# Mutations at the interface between a nanobody and a YafQ family toxin

The starting design is a 113-residue nanobody (VHH) set against a YafQ family toxin of a type II toxin-antitoxin system from Actinomycetota. The target sequence may represent one domain of the protein.

Target: MLLPEYTPAFARDIKKLQKKRVNLEHLKSVTELILENSPDSMEELRRRHRMHTLKGNWAGAKECHVANAGDWLLIWRTSKTHAYFLRTGTHDDLF

Starting design: DVQLVESGGGLVQPGGSLRLSCAASESILSKRLMAWYRQGPGEQRELVAVIDSGGKTNYADSVKGRFTISRDNAKNMVYLLMSNLRPEDTAVYYCNRLGYGPWGQGTQVTVSS

Computed backbone of the complex, before any changes:
Amino acid sequence: MLLPEYTPAFARDIKKLQKKRVNLEHLKSVTELILENSPDSMEELRRRHRMHTLKGNWAGAKECHVANAGDWLLIWRTSKTHAYFLRTGTHDDLF
Amino acid sequence: DVQLVESGGGLVQPGGSLRLSCAASESILSKRLMAWYRQGPGEQRELVAVIDSGGKTNYADSVKGRFTISRDNAKNMVYLLMSNLRPEDTAVYYCNRLGYGPWGQGTQVTVSS
């Protein structure tokens, strides 16, 4: 199980979603899968959340879709010990 | 949202022990990760410990070997057993599901030299 780290940018993205009264349960559930970091949790992220590795400026970071529908992304990196949550929001917000 | 109430803080001498409690207003769901955070004077809130639904734990390096997180799902409780306390452990301690907030009032721990 990884320890979470939330970047200042991620914290700002969360506050924006909270101001809009967005239900964060899907984001919290995906966060738990990332922190679990087991073969089963990674397979769920691939299958249900379309997890993939980013390139370019985000090289080495991963991205997934937070919910089945809509335009809601999560971007993070991992080390052996931590998951670093970088951004969350729409494609337009992040790219 | 589940409401969380922290308790068990107090004044303790260096080398002492305290047990913090986190009471949930509803059942802690079996699939829910819980965490303890702390915030010292003028400091940012920092992670202390995490426990997953299966009881697996992890700790910040600053508290490893001294602090133990545990849970009692039947009582809707999460605990932090703090041993060998140091002045640097002085902070308000908060429990939270993933550190997203909202935050409770916390419980003050003061380690006085």

Residues are numbered sequentially along each chain, with no antibody numbering scheme. All structures and binding effects described here are computed predictions, and none has been measured.

The nanobody covers the target's N-terminal segment and a neighbouring helical surface. CDR2 residues V50, D52 and N58 gather around target M1, while framework L47 rests on target L3 and P4. From CDR1, R32 and L33 meet the helix carrying target E32. In CDR3, R97 forms salt bridges with target E25 and E32, L98 lies against the same helix, and Y100 reaches a largely hydrophobic patch beside it. Each variant is compared with the working design, the best one up to that point.

## N58V

Binder N58, in CDR2, hydrogen-bonds to the backbone of target M1 and lies against L3. With valine here, the variant ranks worse. V58 touches both target residues but has no polar group to offer the backbone, and the added hydrophobic contact apparently does not compensate.

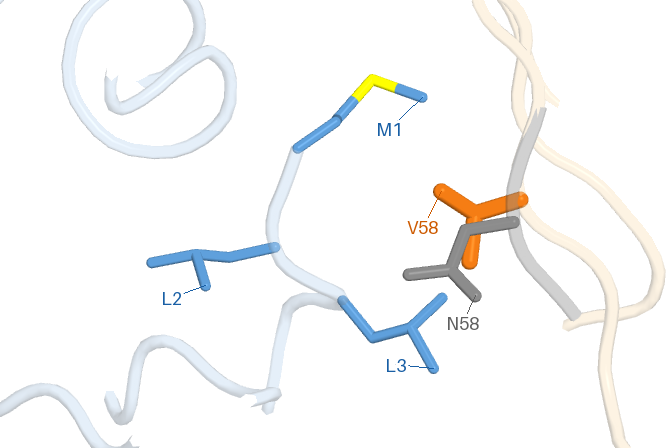
N58V beside target M1, L2 and L3, with the old side chain in gray, the new one in orange and target residues in blue. Throughout, dashed lines are the polar contacts of just the one model drawn; only those that persist from model to model count as bonds in the text.

## Y59K

The next CDR2 residue, Y59, only grazes target L3. Changing it to lysine leaves the ranking about level. K59 is equally peripheral, which probably explains the tolerance, and although binder Y100 picks up target I14, the mutation is not retained.

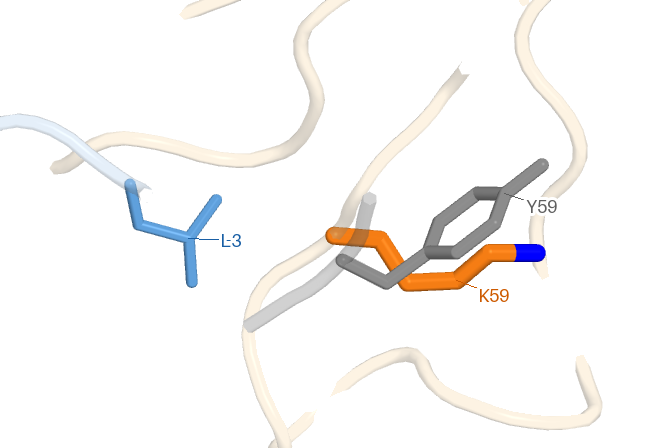
Y59K near target L3.

## L33P

In CDR1, L33 contacts target M1, E32 and L35, and its backbone hydrogen-bonds to E32. The proline variant ranks far worse. P33 still touches M1 and E32 but loses L35 and the hydrogen bond. Proline lacks an amide hydrogen and restricts the backbone, so it may distort the loop as well as remove a polar contact.

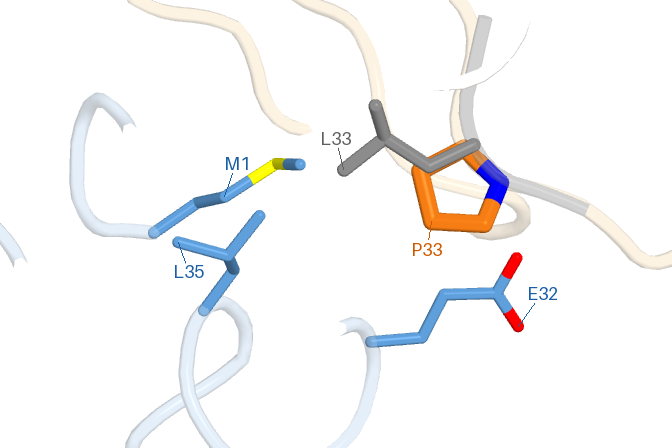
L33P with target M1, E32 and L35.

## L98T

Binder L98, in CDR3, lies along target K28, T31 and E32 and makes a backbone hydrogen bond to Y6. Threonine ranks about the same, and leucine stays. T98 keeps these contacts except E32. Elsewhere, binder Y100 gains target I14 and hydrogen bonds to the L27 and K28 backbone, while binder L33 loses its bond to E32. The gains and losses may roughly cancel.

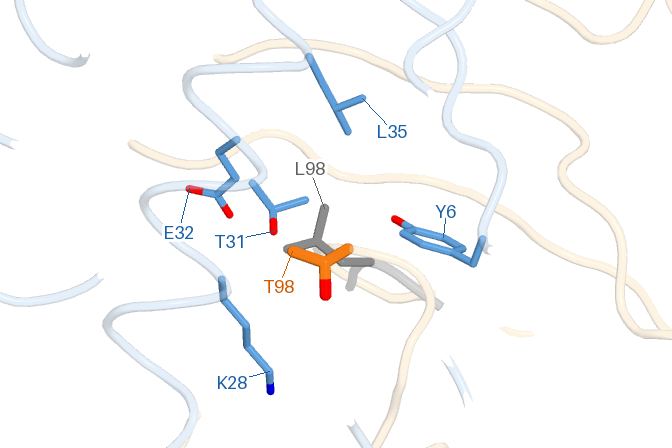
L98T among target Y6, K28, T31, E32 and L35.

## L98M

Methionine now replaces the same leucine, which sits between the target's helix and strand residue Y6. This variant ranks worse. M98 reproduces every leucine contact, so the contacts do not explain the drop. A longer, more flexible side chain may simply cost more to hold in place.

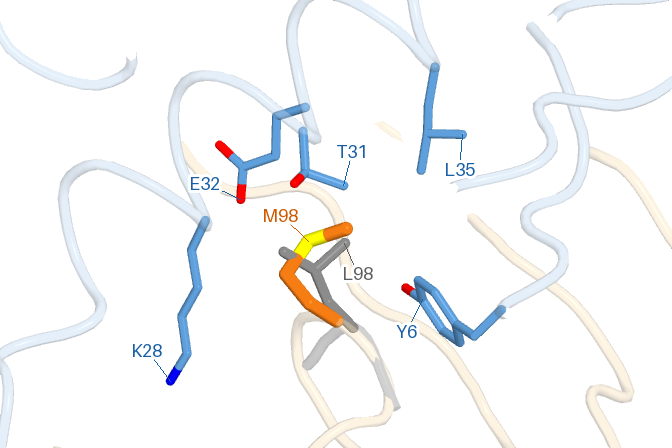
L98M among target Y6, K28, T31, E32 and L35.

## N58I

Isoleucine takes the place of N58, the hydrogen-bonding partner of the target M1 backbone. The result is a worse rank. I58 spreads over target M1, L2 and L3, binder D1 gains a salt bridge with target K28, and binder Y100 reaches I14. As with valine, however, the hydrogen bond is gone, and it seems to count for more than the extra contacts.

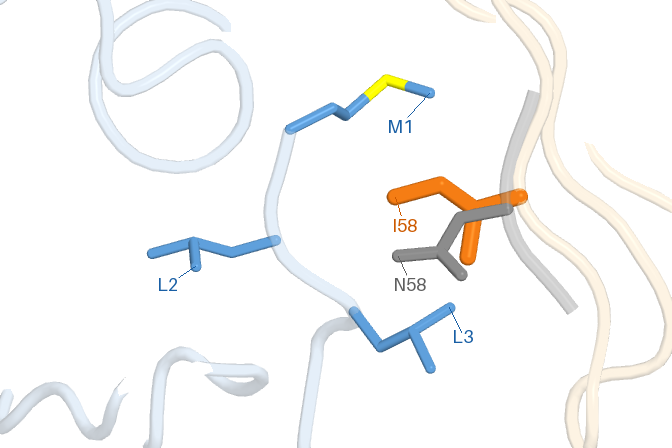
N58I beside target M1, L2 and L3.

## V50F

CDR2 residue V50 rests against target M1. Enlarging it to phenylalanine makes the design rank far worse. The variant cannot be placed on the target with confidence, so no new contacts can be assigned. One plausible reading is that the ring needs more room than the target's N-terminus leaves.

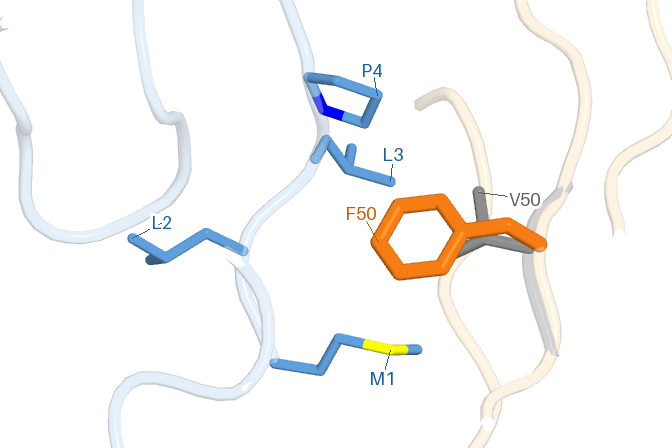
V50F laid onto the working design's pose, near target M1, L2, L3 and P4.

## D52S

Binder D52, also in CDR2, touches target M1 from a nearby position. Serine makes little difference to the ranking and is not adopted. S52 only brushes M1 and E36, which suggests that neither the aspartate's charge nor its contact with M1 is essential here.

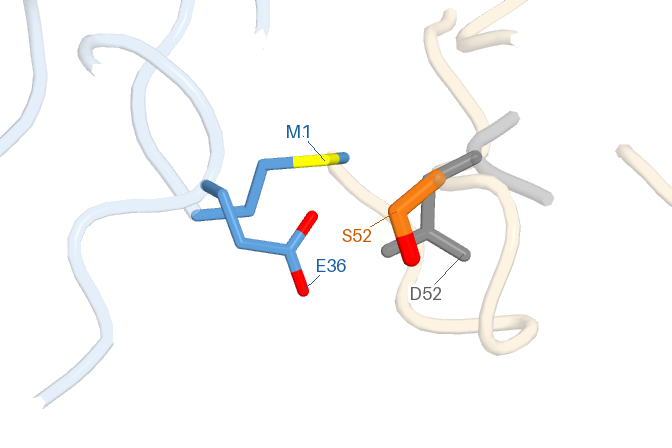
D52S near target M1 and E36.

## L33I

This mutation swaps L33, which contacts target M1, E32 and L35, for its isomer isoleucine. The two designs rank about equally, so the working design is unchanged. I33 preserves all three contacts and the backbone hydrogen bond to E32, indicating that the site accepts branching close to the backbone.

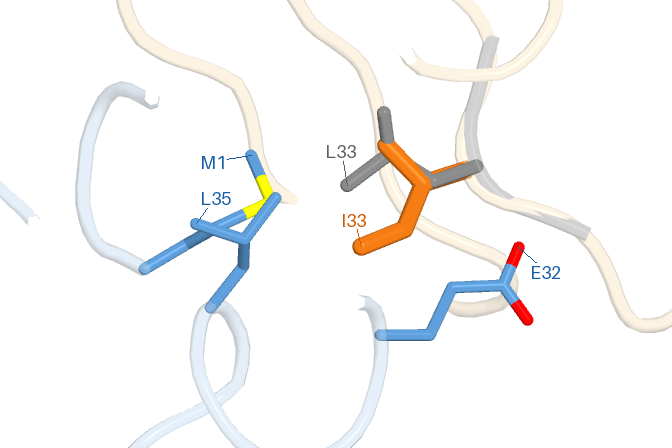
L33I with target M1, E32 and L35.

## K31V

CDR1 residue K31 makes only marginal contact with target E32. Replacing it with valine ranks worse. V31 is just as marginal, and binder R32 even gains contact with E32 and a salt bridge to E36, so direct contacts do not account for the result. Removing a positive charge near this acidic helix may contribute.

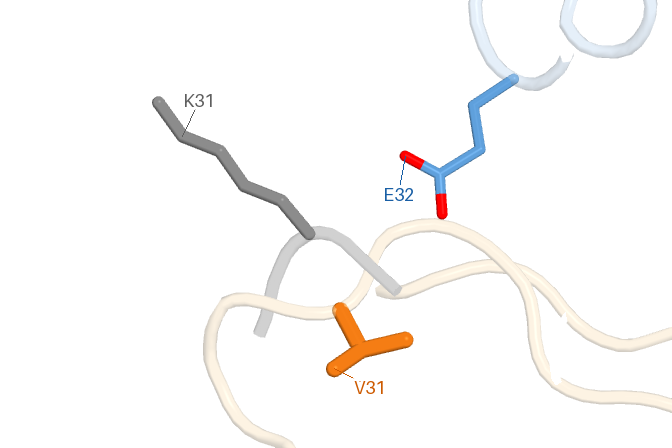
K31V near target E32.

## L33V

Valine shortens L33, the CDR1 residue lying against target M1, E32 and L35, by one carbon. The variant ranks better and becomes the working design. V33 gives up L35 but retains M1, E32 and the backbone hydrogen bond. With no contact added, the likely advantage is a compact side chain that lets the loop settle more easily.

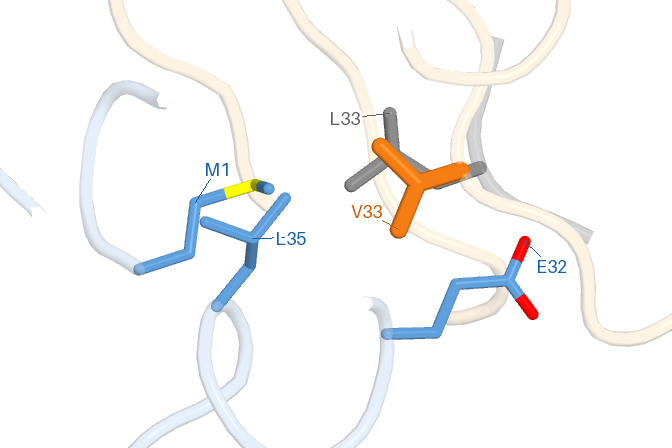
L33V with target M1, E32 and L35.

## V33H

The newly installed V33, in contact with target M1 and E32, is changed to histidine. The design now ranks far worse. H33 keeps the backbone hydrogen bond and touches E32 and L35, but it loses M1. That bond alone is evidently insufficient, and a polar ring is probably a poor substitute for an aliphatic group beside the methionine.

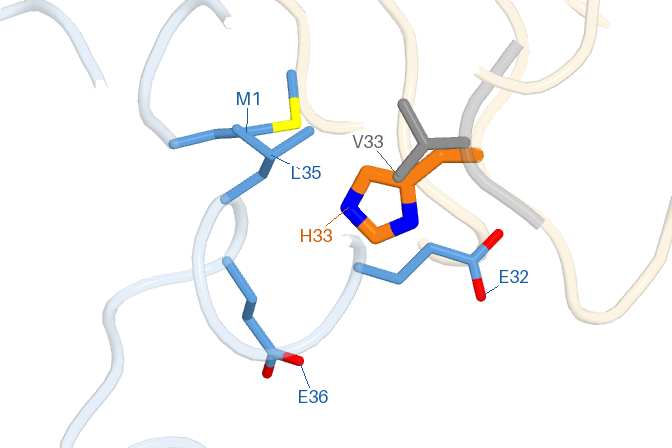
V33H with target M1, E32, L35 and E36.

## K56R

Binder K56 lies at the edge of the CDR2 interface, scarcely reaching target M1. Arginine brings no appreciable change in rank, and lysine is kept. R56 does contact target E36 and forms a salt bridge with it. Such a peripheral pair may yield little because both charges are already well solvated by water.

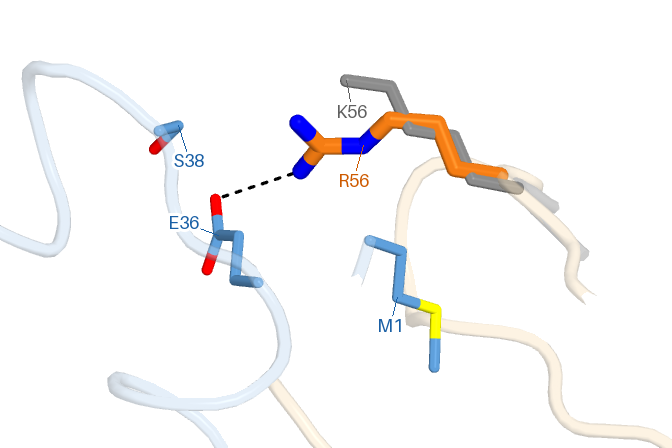
K56R near target M1, E36 and S38.

## N58Y

Tyrosine is substituted for N58, which still bonds to the target M1 backbone and touches L3. It ranks far worse. Y58 retains only L3, binder V33 loses M1, and framework L47 loses L3 and P4, although binder R32 gains a salt bridge to E32. Beyond removing the hydrogen bond, the bulky ring appears to push the target's N-terminal segment away from the binder.

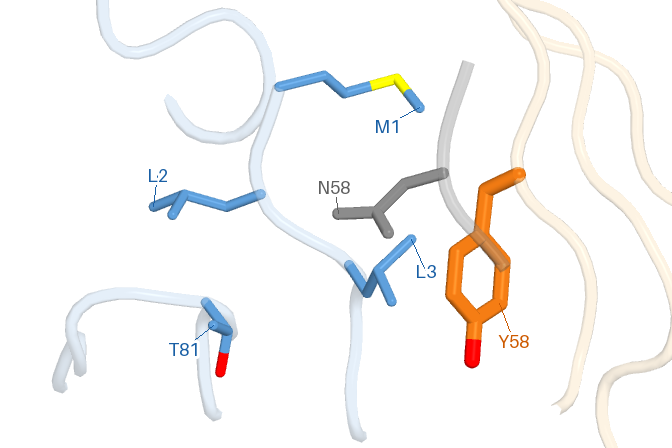
N58Y beside target M1, L2, L3 and T81.

## Y100W

In the working design, CDR3 residue Y100 contacts target Y6, F10, I14, L27, K28 and T31, with a hydrogen bond to T31 and another, through its backbone, to Q18. Tryptophan ranks better and is carried forward alongside V33. W100 touches the same residues and keeps the Q18 bond, while exchanging the T31 hydrogen bond for one to Y6. The larger indole ring probably fills this hydrophobic patch more completely.

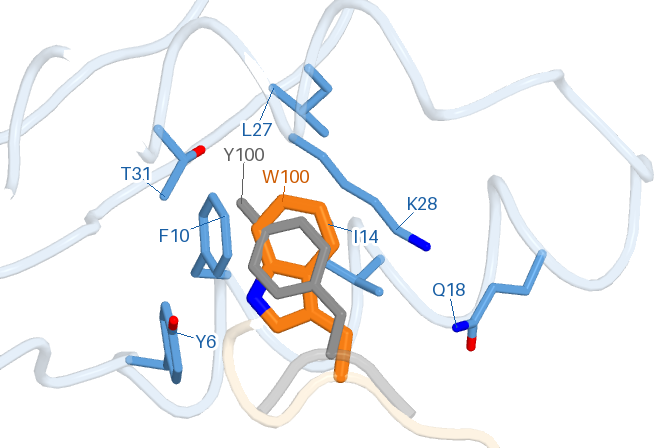
Y100W among target Y6, F10, I14, Q18, L27, K28 and T31.

## L98V

With V33 and W100 in place, valine replaces L98, which lies on target K28, T31 and E32 and bonds through its backbone to Y6. The variant ranks better, and V98 joins the working design.

The backbone bond persists, but the side chain now meets target P4 and L35. Binder D52 and S53 engage target E36, the latter by a hydrogen bond, and W100 switches its hydrogen bond from Y6 to T31. Binder V50 loses P4, while R97 is no longer close to the like charge of target K28. A short hydrophobic residue seems to permit a better seating, which would fit the weaker results of similarly sized but polar threonine and of longer methionine, though both were tested in the starting design.

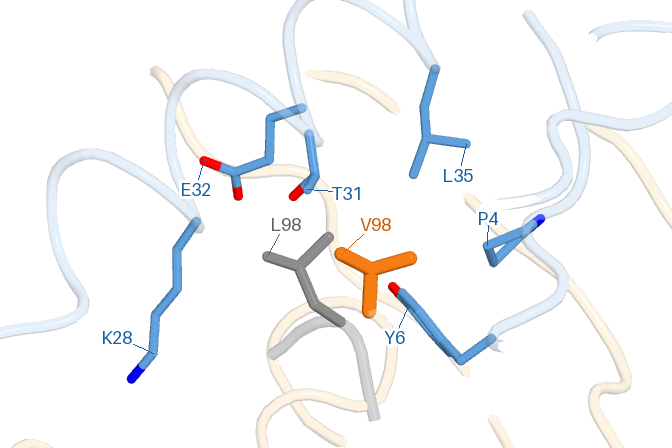
L98V among target P4, Y6, K28, T31, E32 and L35.

## R32K

CDR1 residue R32, initially salt-bridged to target E32, now only skims E25 and E32. Lysine ranks much the same and is not kept. K32 remains at the fringe of E32 and preserves the positive charge, so the exchange probably alters little that the target encounters.

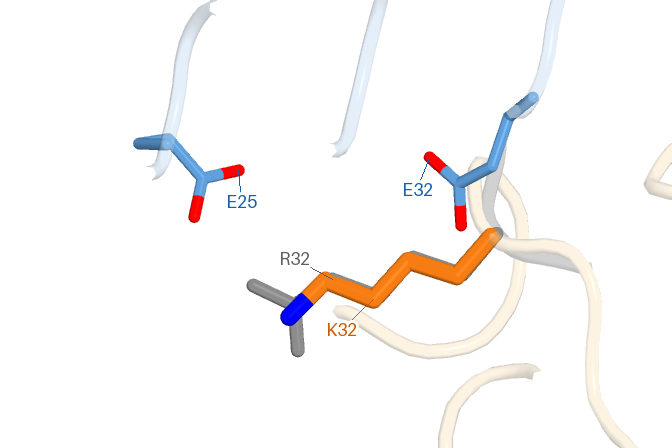
R32K near target E25 and E32.

## V50F with V33, V98 and W100

Phenylalanine is introduced at V50 in the current working design, where the valine touches target M1 and L3. Once again the variant ranks far worse. Here F50 contacts M1, P4 and L35. Binder V98 is shifted from P4 and L35 toward K28 and T31, and V33 loses M1. The ring appears to take space from its neighbours, undoing their packing.

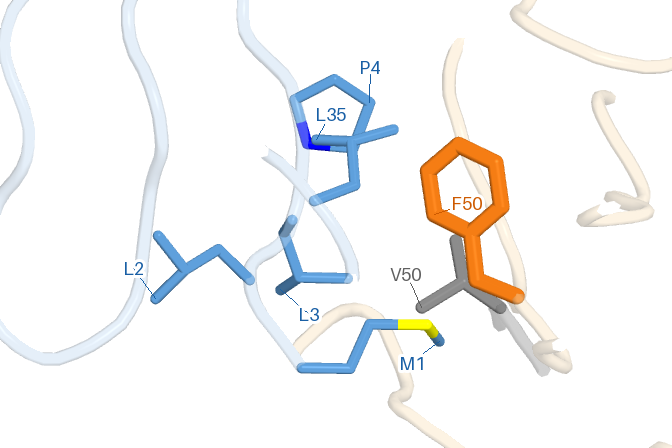
V50F with target M1, L2, L3, P4 and L35.

## The final design

The best design overall carries L33V, L98V and Y100W. It ranks far better than the starting design, and its interface is predicted with confidence.

Final design: DVQLVESGGGLVQPGGSLRLSCAASESILSKRVMAWYRQGPGEQRELVAVIDSGGKTNYADSVKGRFTISRDNAKNMVYLLMSNLRPEDTAVYYCNRVGWGPWGQGTQVTVSS

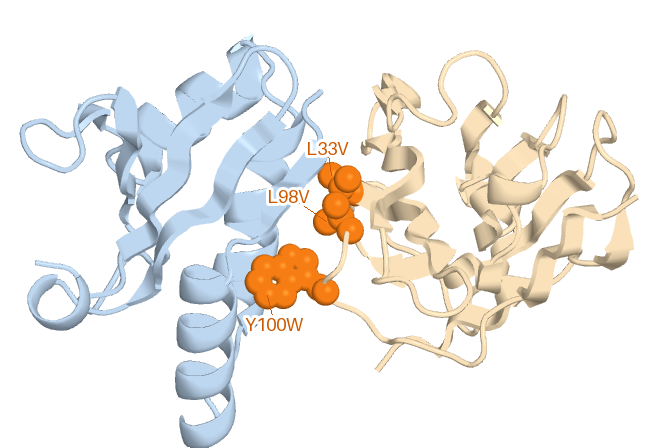
The final complex, with the target in pale blue, the binder in pale orange and the side chains that differ from the start as orange spheres.

## What the target favors in a binder

Around the target's N-terminal segment, the predictions favor compact aliphatic side chains: binder V33 and V50 on M1, and V98 on P4 and L35, with framework L47 covering L3 and P4. Positions 33 and 98 also supply backbone hydrogen bonds to target E32 and Y6. Position 58 is best left as asparagine, whose bond to the M1 backbone is lost in every replacement tested.

Bulk is favored at position 100, where tryptophan covers target F10, I14, L27, K28 and T31. Binder R97 pairs with target E25 and E32, and S53 bonds to E36, although neither binder residue is tested by mutation. Positions 32, 52, 56 and 59 tolerate the substitutions tried without a clear predicted gain, whereas lysine is preferred to valine at 31.

The predictions argue against large aromatic rings at 50 and 58, aliphatic replacements at 58, proline or histidine at 33, and methionine at 98. They favor matching each side chain to the available space, since extra contacts alone do not reliably improve predicted binding.